# Nanobody replacements at the surface of a RelE/StbE toxin

The site on this bacterial RelE/StbE family addiction module toxin posed a mixed chemical problem. Its strands and helices presented charged, polar and nonpolar groups side by side, so a binder had to cover greasy surface while compensating polar groups for lost water.

Target sequence: MKIEYAKKAVKYIESLDKPTKQRIKQSIEGLTENPPKGDIKMMQGYSDGRKRLRIGKYRIIYNYSQNGEIKVLYIVDVDTRGDIYK

Starting nanobody: DVQLVESGGGLVQPGGSLRLSCAASGRTFIIGRMGWFRQAPGKEREFIGAIRRSDGEEYYALSEYGRFTISRDNSKNTLYLQMNSLRPEDTAVYYCAAAPRSKNPHYNLYQYWGQGTLVTVSS

Backbone model:
């Protein structure tokens, strides 16, 4: 399964230190497995069926799509949980 | 139909920069997405990045971020790939590809391919 990252998600991931980037990349690769691996939930309030993968304080927002017979994992955004500031 | 022609490949030293261009012609209004791929000898073809025509949203493979940037001209018919900090491992044939717009949301196939442009990174 191919993985494609939205520009803002790539930019955010590449700004992180090397161990954190490696952990996030590994966890994202787990989403290409069958069944998908990780702390996964459907995101509420969205009609497009987007999901999130939690990695410590990080959330990975993603969807699956298809290009012909090839399934593609789209990484739409990466953020941190808002409650970590409080 | 759509024709794609790449240009700008060549020999460059490690650490150097190169800008590739891809000109689309023909029925270009049917294009929904344009992207760059590469294939090194003995390896599978690998996605670099793409731009969705309608809104300009950019998508990338993670491994090349920071060094490789995709852009387009005002006509949206010329796609660029800016490559910086080149390494010998970047030696490959670089392909431009286009996927048509599709009303089937489960189907989006790169149907149009250029002939490729060779990039060689060597001292």
């Amino acid at each position: 399964m191919k993985i494609e990252y939205a520009k803002k998600a790539v930019k955010y991931i590449e700004s992180l230190d090397k161990p954190t980037k490696q952990r996030i990349k590994q966890s994202i690769e787990g989403l290409t497995e069958n069944p998908p691996k990780g702390d996964i939930k459907m995101m509420q309030g969205y009609s497009d069926g987007r999901k999130r993968l939690r990695i410590g304080k990080y959330r990975i927002i993603y969807n699956y799509s298809q290009n012909g017979e090839i399934k593609v994992l789209y990484i739409v955004d990466v953020d941190t949980r808002g409650d970590i500031y409080k | 139909d759509v024709q794609l022609v790449e240009s700008g490949g060549g020999l460059v030293q490690p650490g150097g920069s190169l800008r590739l261009s891809c000109a689309a012609s023909g029925r270009t209004f049917i294009i929904g997405r344009m992207g760059w791929f590469r294939q090194a000898p003995g390896k599978e073809r690998e996605f670099i990045g793409a731009i969705r025509r309608s809104d300009g949203e950019e998508y990338y493979a993670l491994s090349e971020y920071g060094r490789f940037t995709i852009s387009r001209d005002n006509s949206k018919n010329t796609l660029y790939l800016q490559m910086n900090s080149l390494r010998p491992e970047d030696t490959a044939v670089y392909y431009c590809a286009a996927a048509p717009r599709s009303k089937n949301p489960h189907y989006n196939l790169y149907q149009y391919w250029g002939q490729g442009t060779l990039v060689t990174v060597s001292s």

All structures were computed, and every effect on binding is a prediction rather than a measurement. Numbering is sequential along each chain. Each round was compared with the incumbent, the best design up to that point.

## CDR3 and the target's strands

Round 1 combined H106->F and N108->P, and the computed result was tighter binding. Binder H106 had only brushed target Q66, whereas F106 lay against target Y74 and V76 and made backbone hydrogen bonds to S65 and Y74. P108 traded a backbone hydrogen bond with target Q66 for packing against S65, Q66, N67, I70 and V72. Binder N104 gained a hydrogen bond to target S65, while binder R33 lost its links to target E4 and Y74. Proline may have stiffened and seated the loop, though neither replacement was isolated. Both were kept.

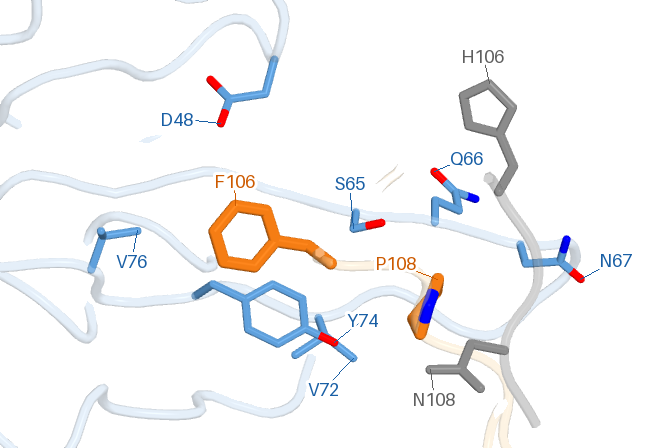
N108->P and H106->F, with old side chains gray, new ones orange and target residues, including S65, Q66, V72 and Y74, blue. Only one of the repeated predictions is pictured each time, with dashes for its possible hydrogen bonds; a bond that most other predictions lack is treated as absent in the text.

In round 2, the Y107->D variant was predicted to bind more tightly than the incumbent. Tyrosine had rested against target N67; aspartate kept that contact and added a hydrogen bond, plausibly because a carboxylate suits an amide partner. Binder R45 gained a backbone hydrogen bond to target K2, and binder F106 left target V76. D107 was carried forward.

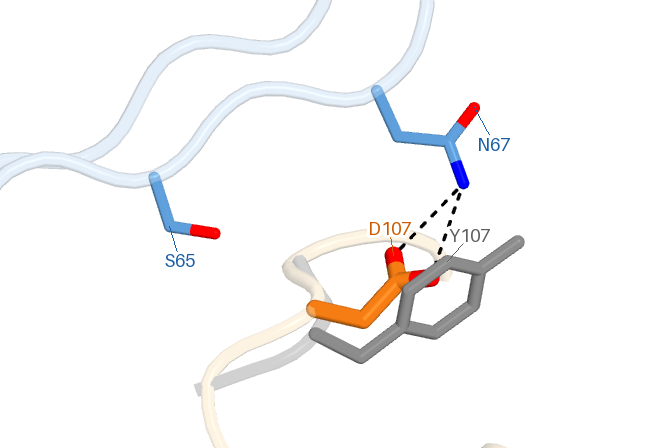
Y107->D beside target S65 and N67.

The F106->S and D107->N form of round 3 was modelled to grip far less tightly. No reliable pose emerged, so the fate of the contacts with target S65, N67 and Y74 was unknown. The pair was dropped.

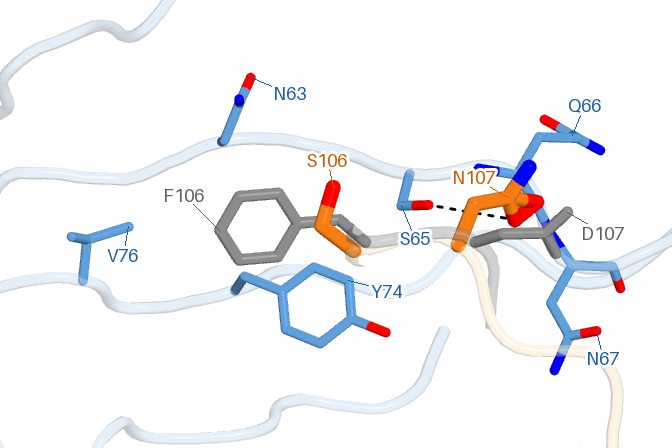
F106->S and D107->N near target S65, N67 and Y74.

Round 4 made F106->N alone, which left predicted binding about as it was. Asparagine preserved the backbone hydrogen bonds to target S65 and Y74 and still leaned on Y74, suggesting that an aromatic ring was dispensable here. The incumbent retained F106.

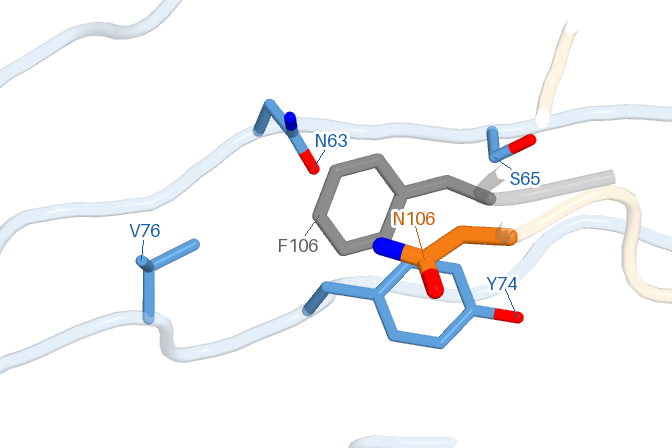
F106->N near target N63, S65, Y74 and V76.

## The interface rim and CDR3

Per the model, round 5's R52->Y in CDR2 and P105->R in CDR3 probably boosted affinity. Neither original residue had touched the target steadily. Y52 only grazed target Y74, R105 found no lasting partner, and binder R45 lost its bond to target K2. The contacts did not explain the gain, but both replacements entered the incumbent.

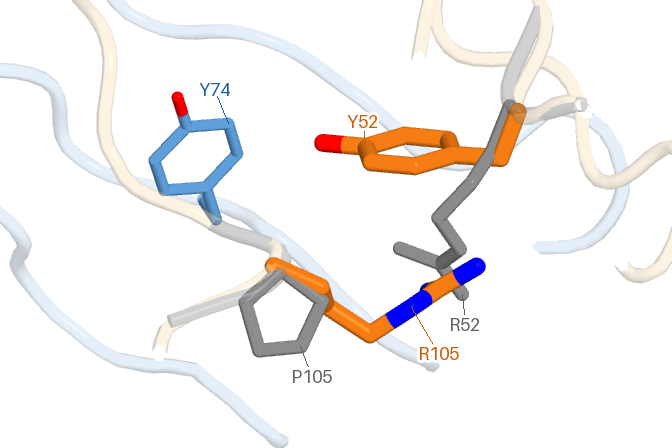
R52->Y and P105->R with target Y74.

For N104->D and L109->Y in round 6, computed binding was essentially unaltered. Aspartate hydrogen-bonded to target S65 as asparagine had, and tyrosine took over leucine's contact with target N67. Neither was adopted.

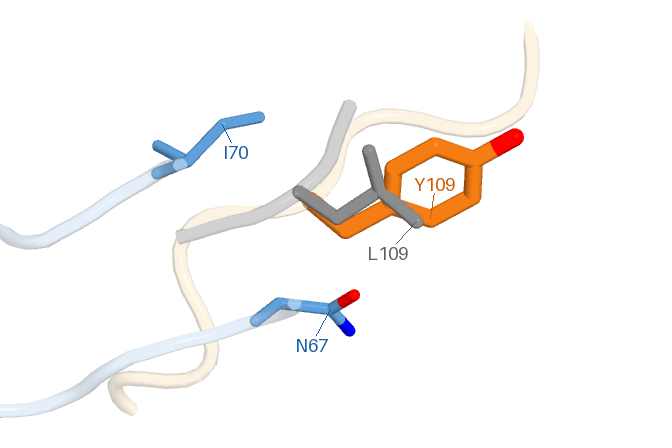
L109->Y beside target N67 and I70.

In round 7, the F106->Y and P108->T variant was predicted to bind far less tightly than the incumbent. Y106 reached target N63 but lost the backbone bond to Y74, and T108 merely skimmed the surface where proline had nestled. Binder N104 lost its bond to target S65. Binder R33 regained target E4 and Y74, apparently too little to offset a looser loop, and the incumbent stood.

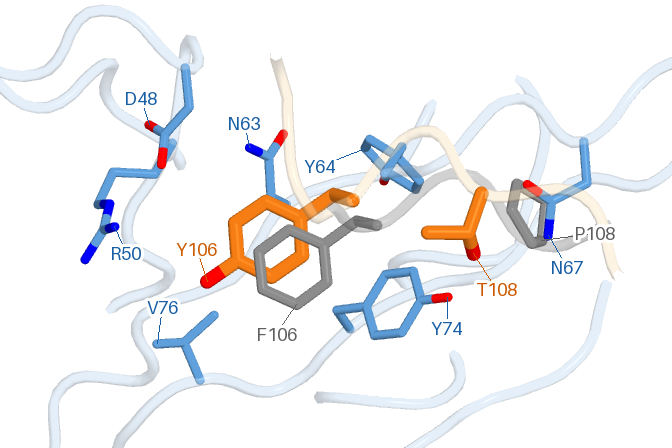
P108->T and F106->Y near target N63, N67 and Y74.

## The CDR2 and CDR3 contact patches

The E58->A form of round 8 had a far weaker modelled grip. In CDR2, E58 had held target K7 through a salt bridge, packing and a backbone-to-backbone hydrogen bond. Alanine made only glancing contact with target Y5, A6 and K7, and binder Y65 slipped off target K11. The long acidic side chain, which was retained, thus seemed to steady the backbone pairing too.

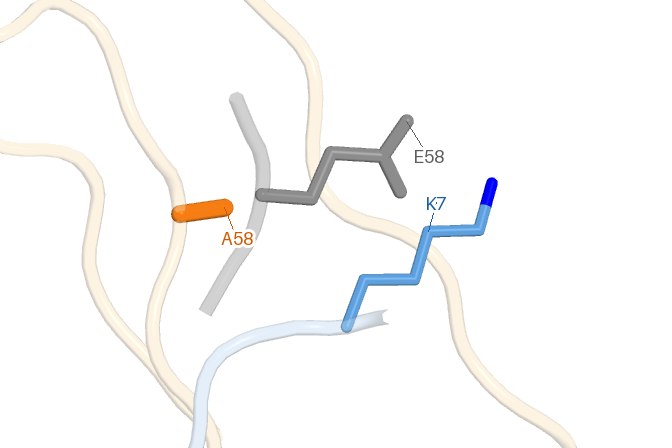
E58->A beside target K7.

Round 9 introduced Y59->D and P108->G, which greatly weakened predicted binding. Binder Y59 had covered target E4, Y5, A6 and Y74, and P108 the patch around target N67; the variant could not be placed reliably. Repulsion from target E4 or a floppier CDR3 could have contributed. Both were discarded.

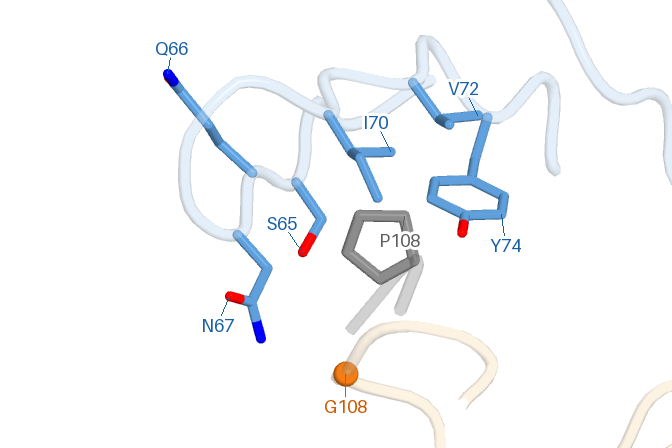
P108->G near target S65, N67, I70 and V72, with the variant laid onto the earlier design's pose.

According to the model, P100->R and L109->I in round 10 probably did not alter affinity. Binder position 100 lacked steady contact before and after, while isoleucine kept leucine's contact with target N67 and also reached I70. The incumbent was unchanged.

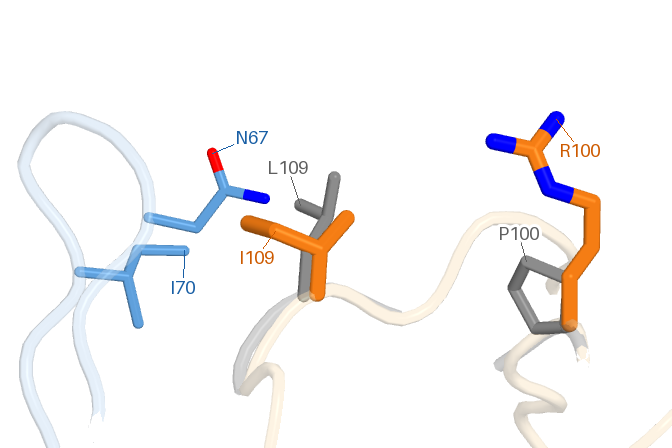
L109->I and P100->R with target N67 and I70.

Round 11 paired E58->Q with Y59->M, and the computation gave weaker binding. Glutamine kept the backbone bond and packing with target K7 but not the salt bridge, while methionine touched the same residues as tyrosine. The lost charge was a plausible cause, although the lost ring could also have mattered. Neither was kept.

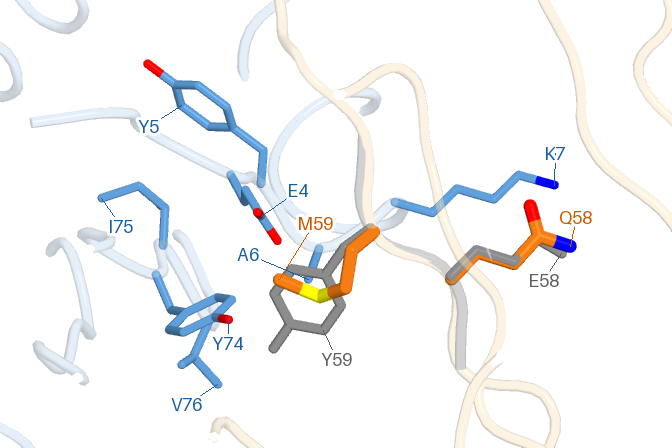
Y59->M and E58->Q near target E4, Y5, A6, K7 and Y74.

In round 12, the D107->F and P108->R variant was expected to bind far less tightly than the incumbent. F107 lay against target Q66 instead of bonding to N67, and R108 kept none of proline's contacts. Binder F106 reached target N63 and V76 but lost its backbone bonds to S65 and Y74. The bulkier pair may have displaced the loop, and was rejected.

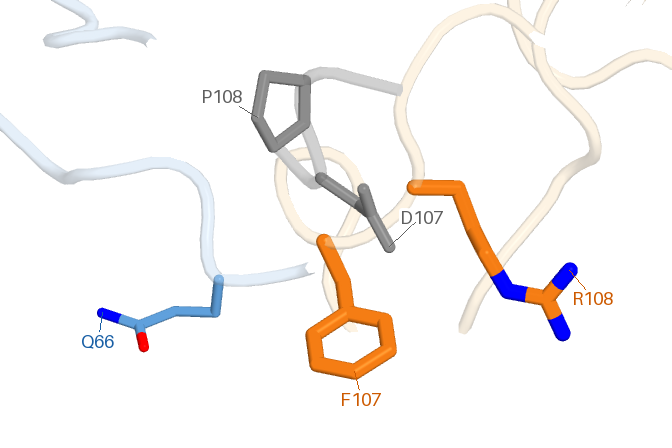
P108->R and D107->F near target Q66, with the old binder laid onto the new pose.

The E58->I and F106->Q form of round 13 gripped far less tightly in the model and was set aside. It gave no dependable pose to interpret. Earlier single replacements made the loss of E58, the partner of target K7, the likelier cause.

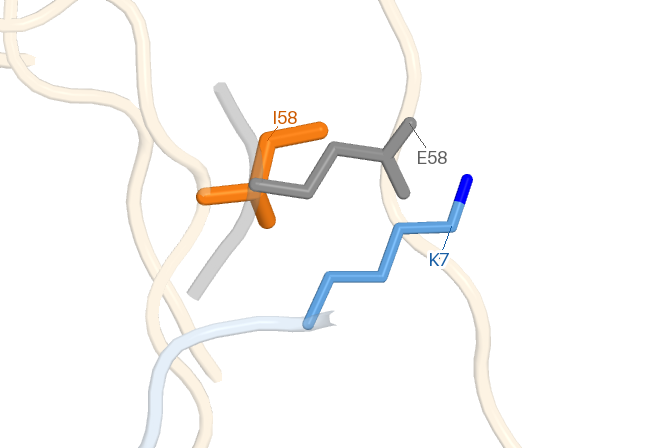
E58->I beside target K7.

Round 14 applied the reversion Y52->R together with Y59->D, sharply weakening predicted binding. Its pose was too uncertain to assign contacts. As in round 9, an acid replaced the ring beside target E4, but its effect could not be separated from the accompanying change. Both tyrosines stayed.

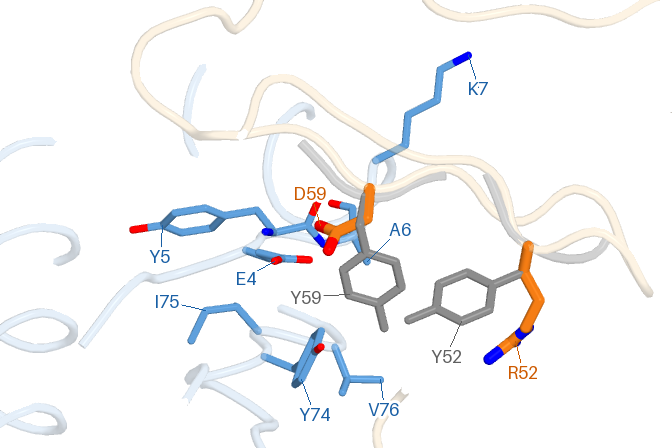
Y59->D and Y52->R near target E4, Y5, A6 and Y74, with the variant laid onto the earlier design's pose.

## CDR3 around target S65 and N67

Per the model, F106->M and P108->G in round 15 probably lowered affinity greatly. Methionine reproduced phenylalanine's contacts, but proline's broad packing shrank to a faint touch of glycine on target N67. Binder D107 moved from target N67 to S65, which lost its bond with binder N104. This pointed to glycine without isolating it, and neither replacement was retained.

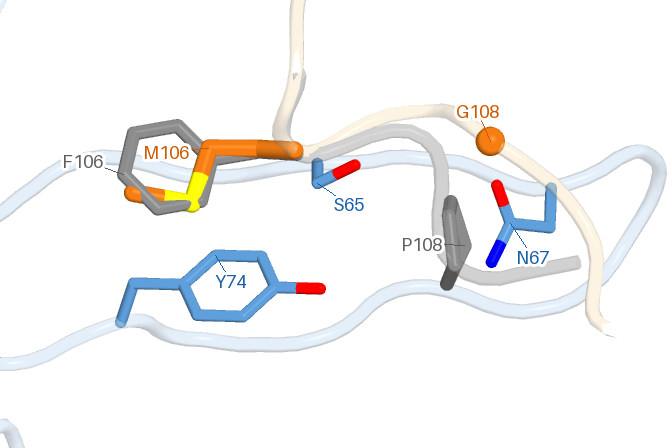
P108->G and F106->M near target S65, N67 and Y74, with the old binder laid onto the new pose.

For D107->T and P108->N in round 16, computed binding was weaker. Threonine lost aspartate's hydrogen bond to target N67. N108 bonded to the backbone of target N67 and I70 and touched V72, and binder R33 recovered its original contacts. However, binder N104 and F106 lost their hydrogen bonds to the target, suggesting a less favorable seating of the loop. The incumbent remained.

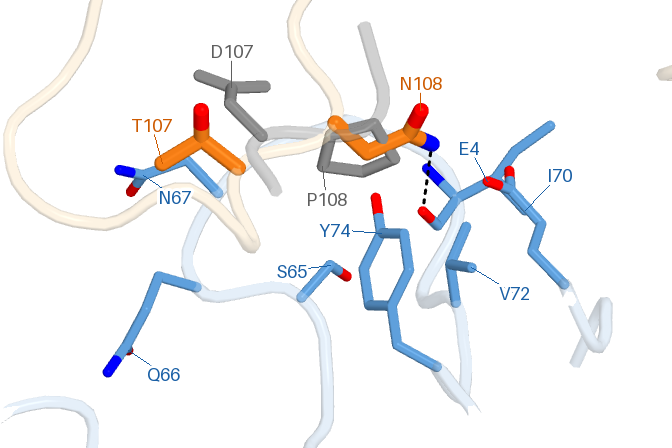
P108->N and D107->T near target S65, N67, I70, V72 and Y74.

## The whole interface

The best design was the incumbent from round 5, carrying R52->Y, P105->R, H106->F, Y107->D and N108->P. It was predicted to bind far more tightly than the starting nanobody, with a confidently modelled interface.

Final sequence: DVQLVESGGGLVQPGGSLRLSCAASGRTFIIGRMGWFRQAPGKEREFIGAIYRSDGEEYYALSEYGRFTISRDNSKNTLYLQMNSLRPEDTAVYYCAAAPRSKNRFDPLYQYWGQGTLVTVSS

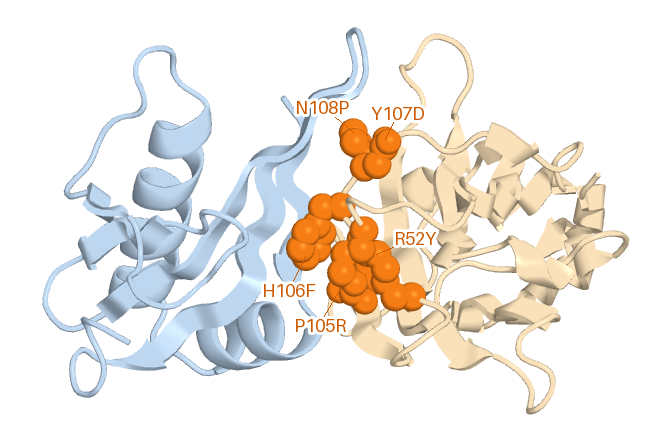
The final complex, with the target pale blue, the binder pale orange and side chains that differ from the start as orange spheres.

The predictions favored a binder anchored through both CDR2 and CDR3. In CDR2, they favored glutamate at 58 facing target K7 and a broad side chain, best tyrosine among those tried, at 59. Framework residues, never varied, extended this patch: binder E44 paired with target K2, F47 met target E4, Y60 bonded to the backbone of target Y5, and L62 and Y65 covered the target's helical surface.

In CDR3, they favored proline at 108, aspartate at 107 beside target N67, and a residue at 106, such as phenylalanine or asparagine, that preserved the backbone bonds to target S65 and Y74. Binder positions 100, 104 and 109 tolerated the replacements tried, while Y52 and R105 helped as a pair for unclear reasons. The changes to avoid were removing the acid at 58 and, on the evidence of paired replacements only, putting an acid at 59 or giving up D107 or P108.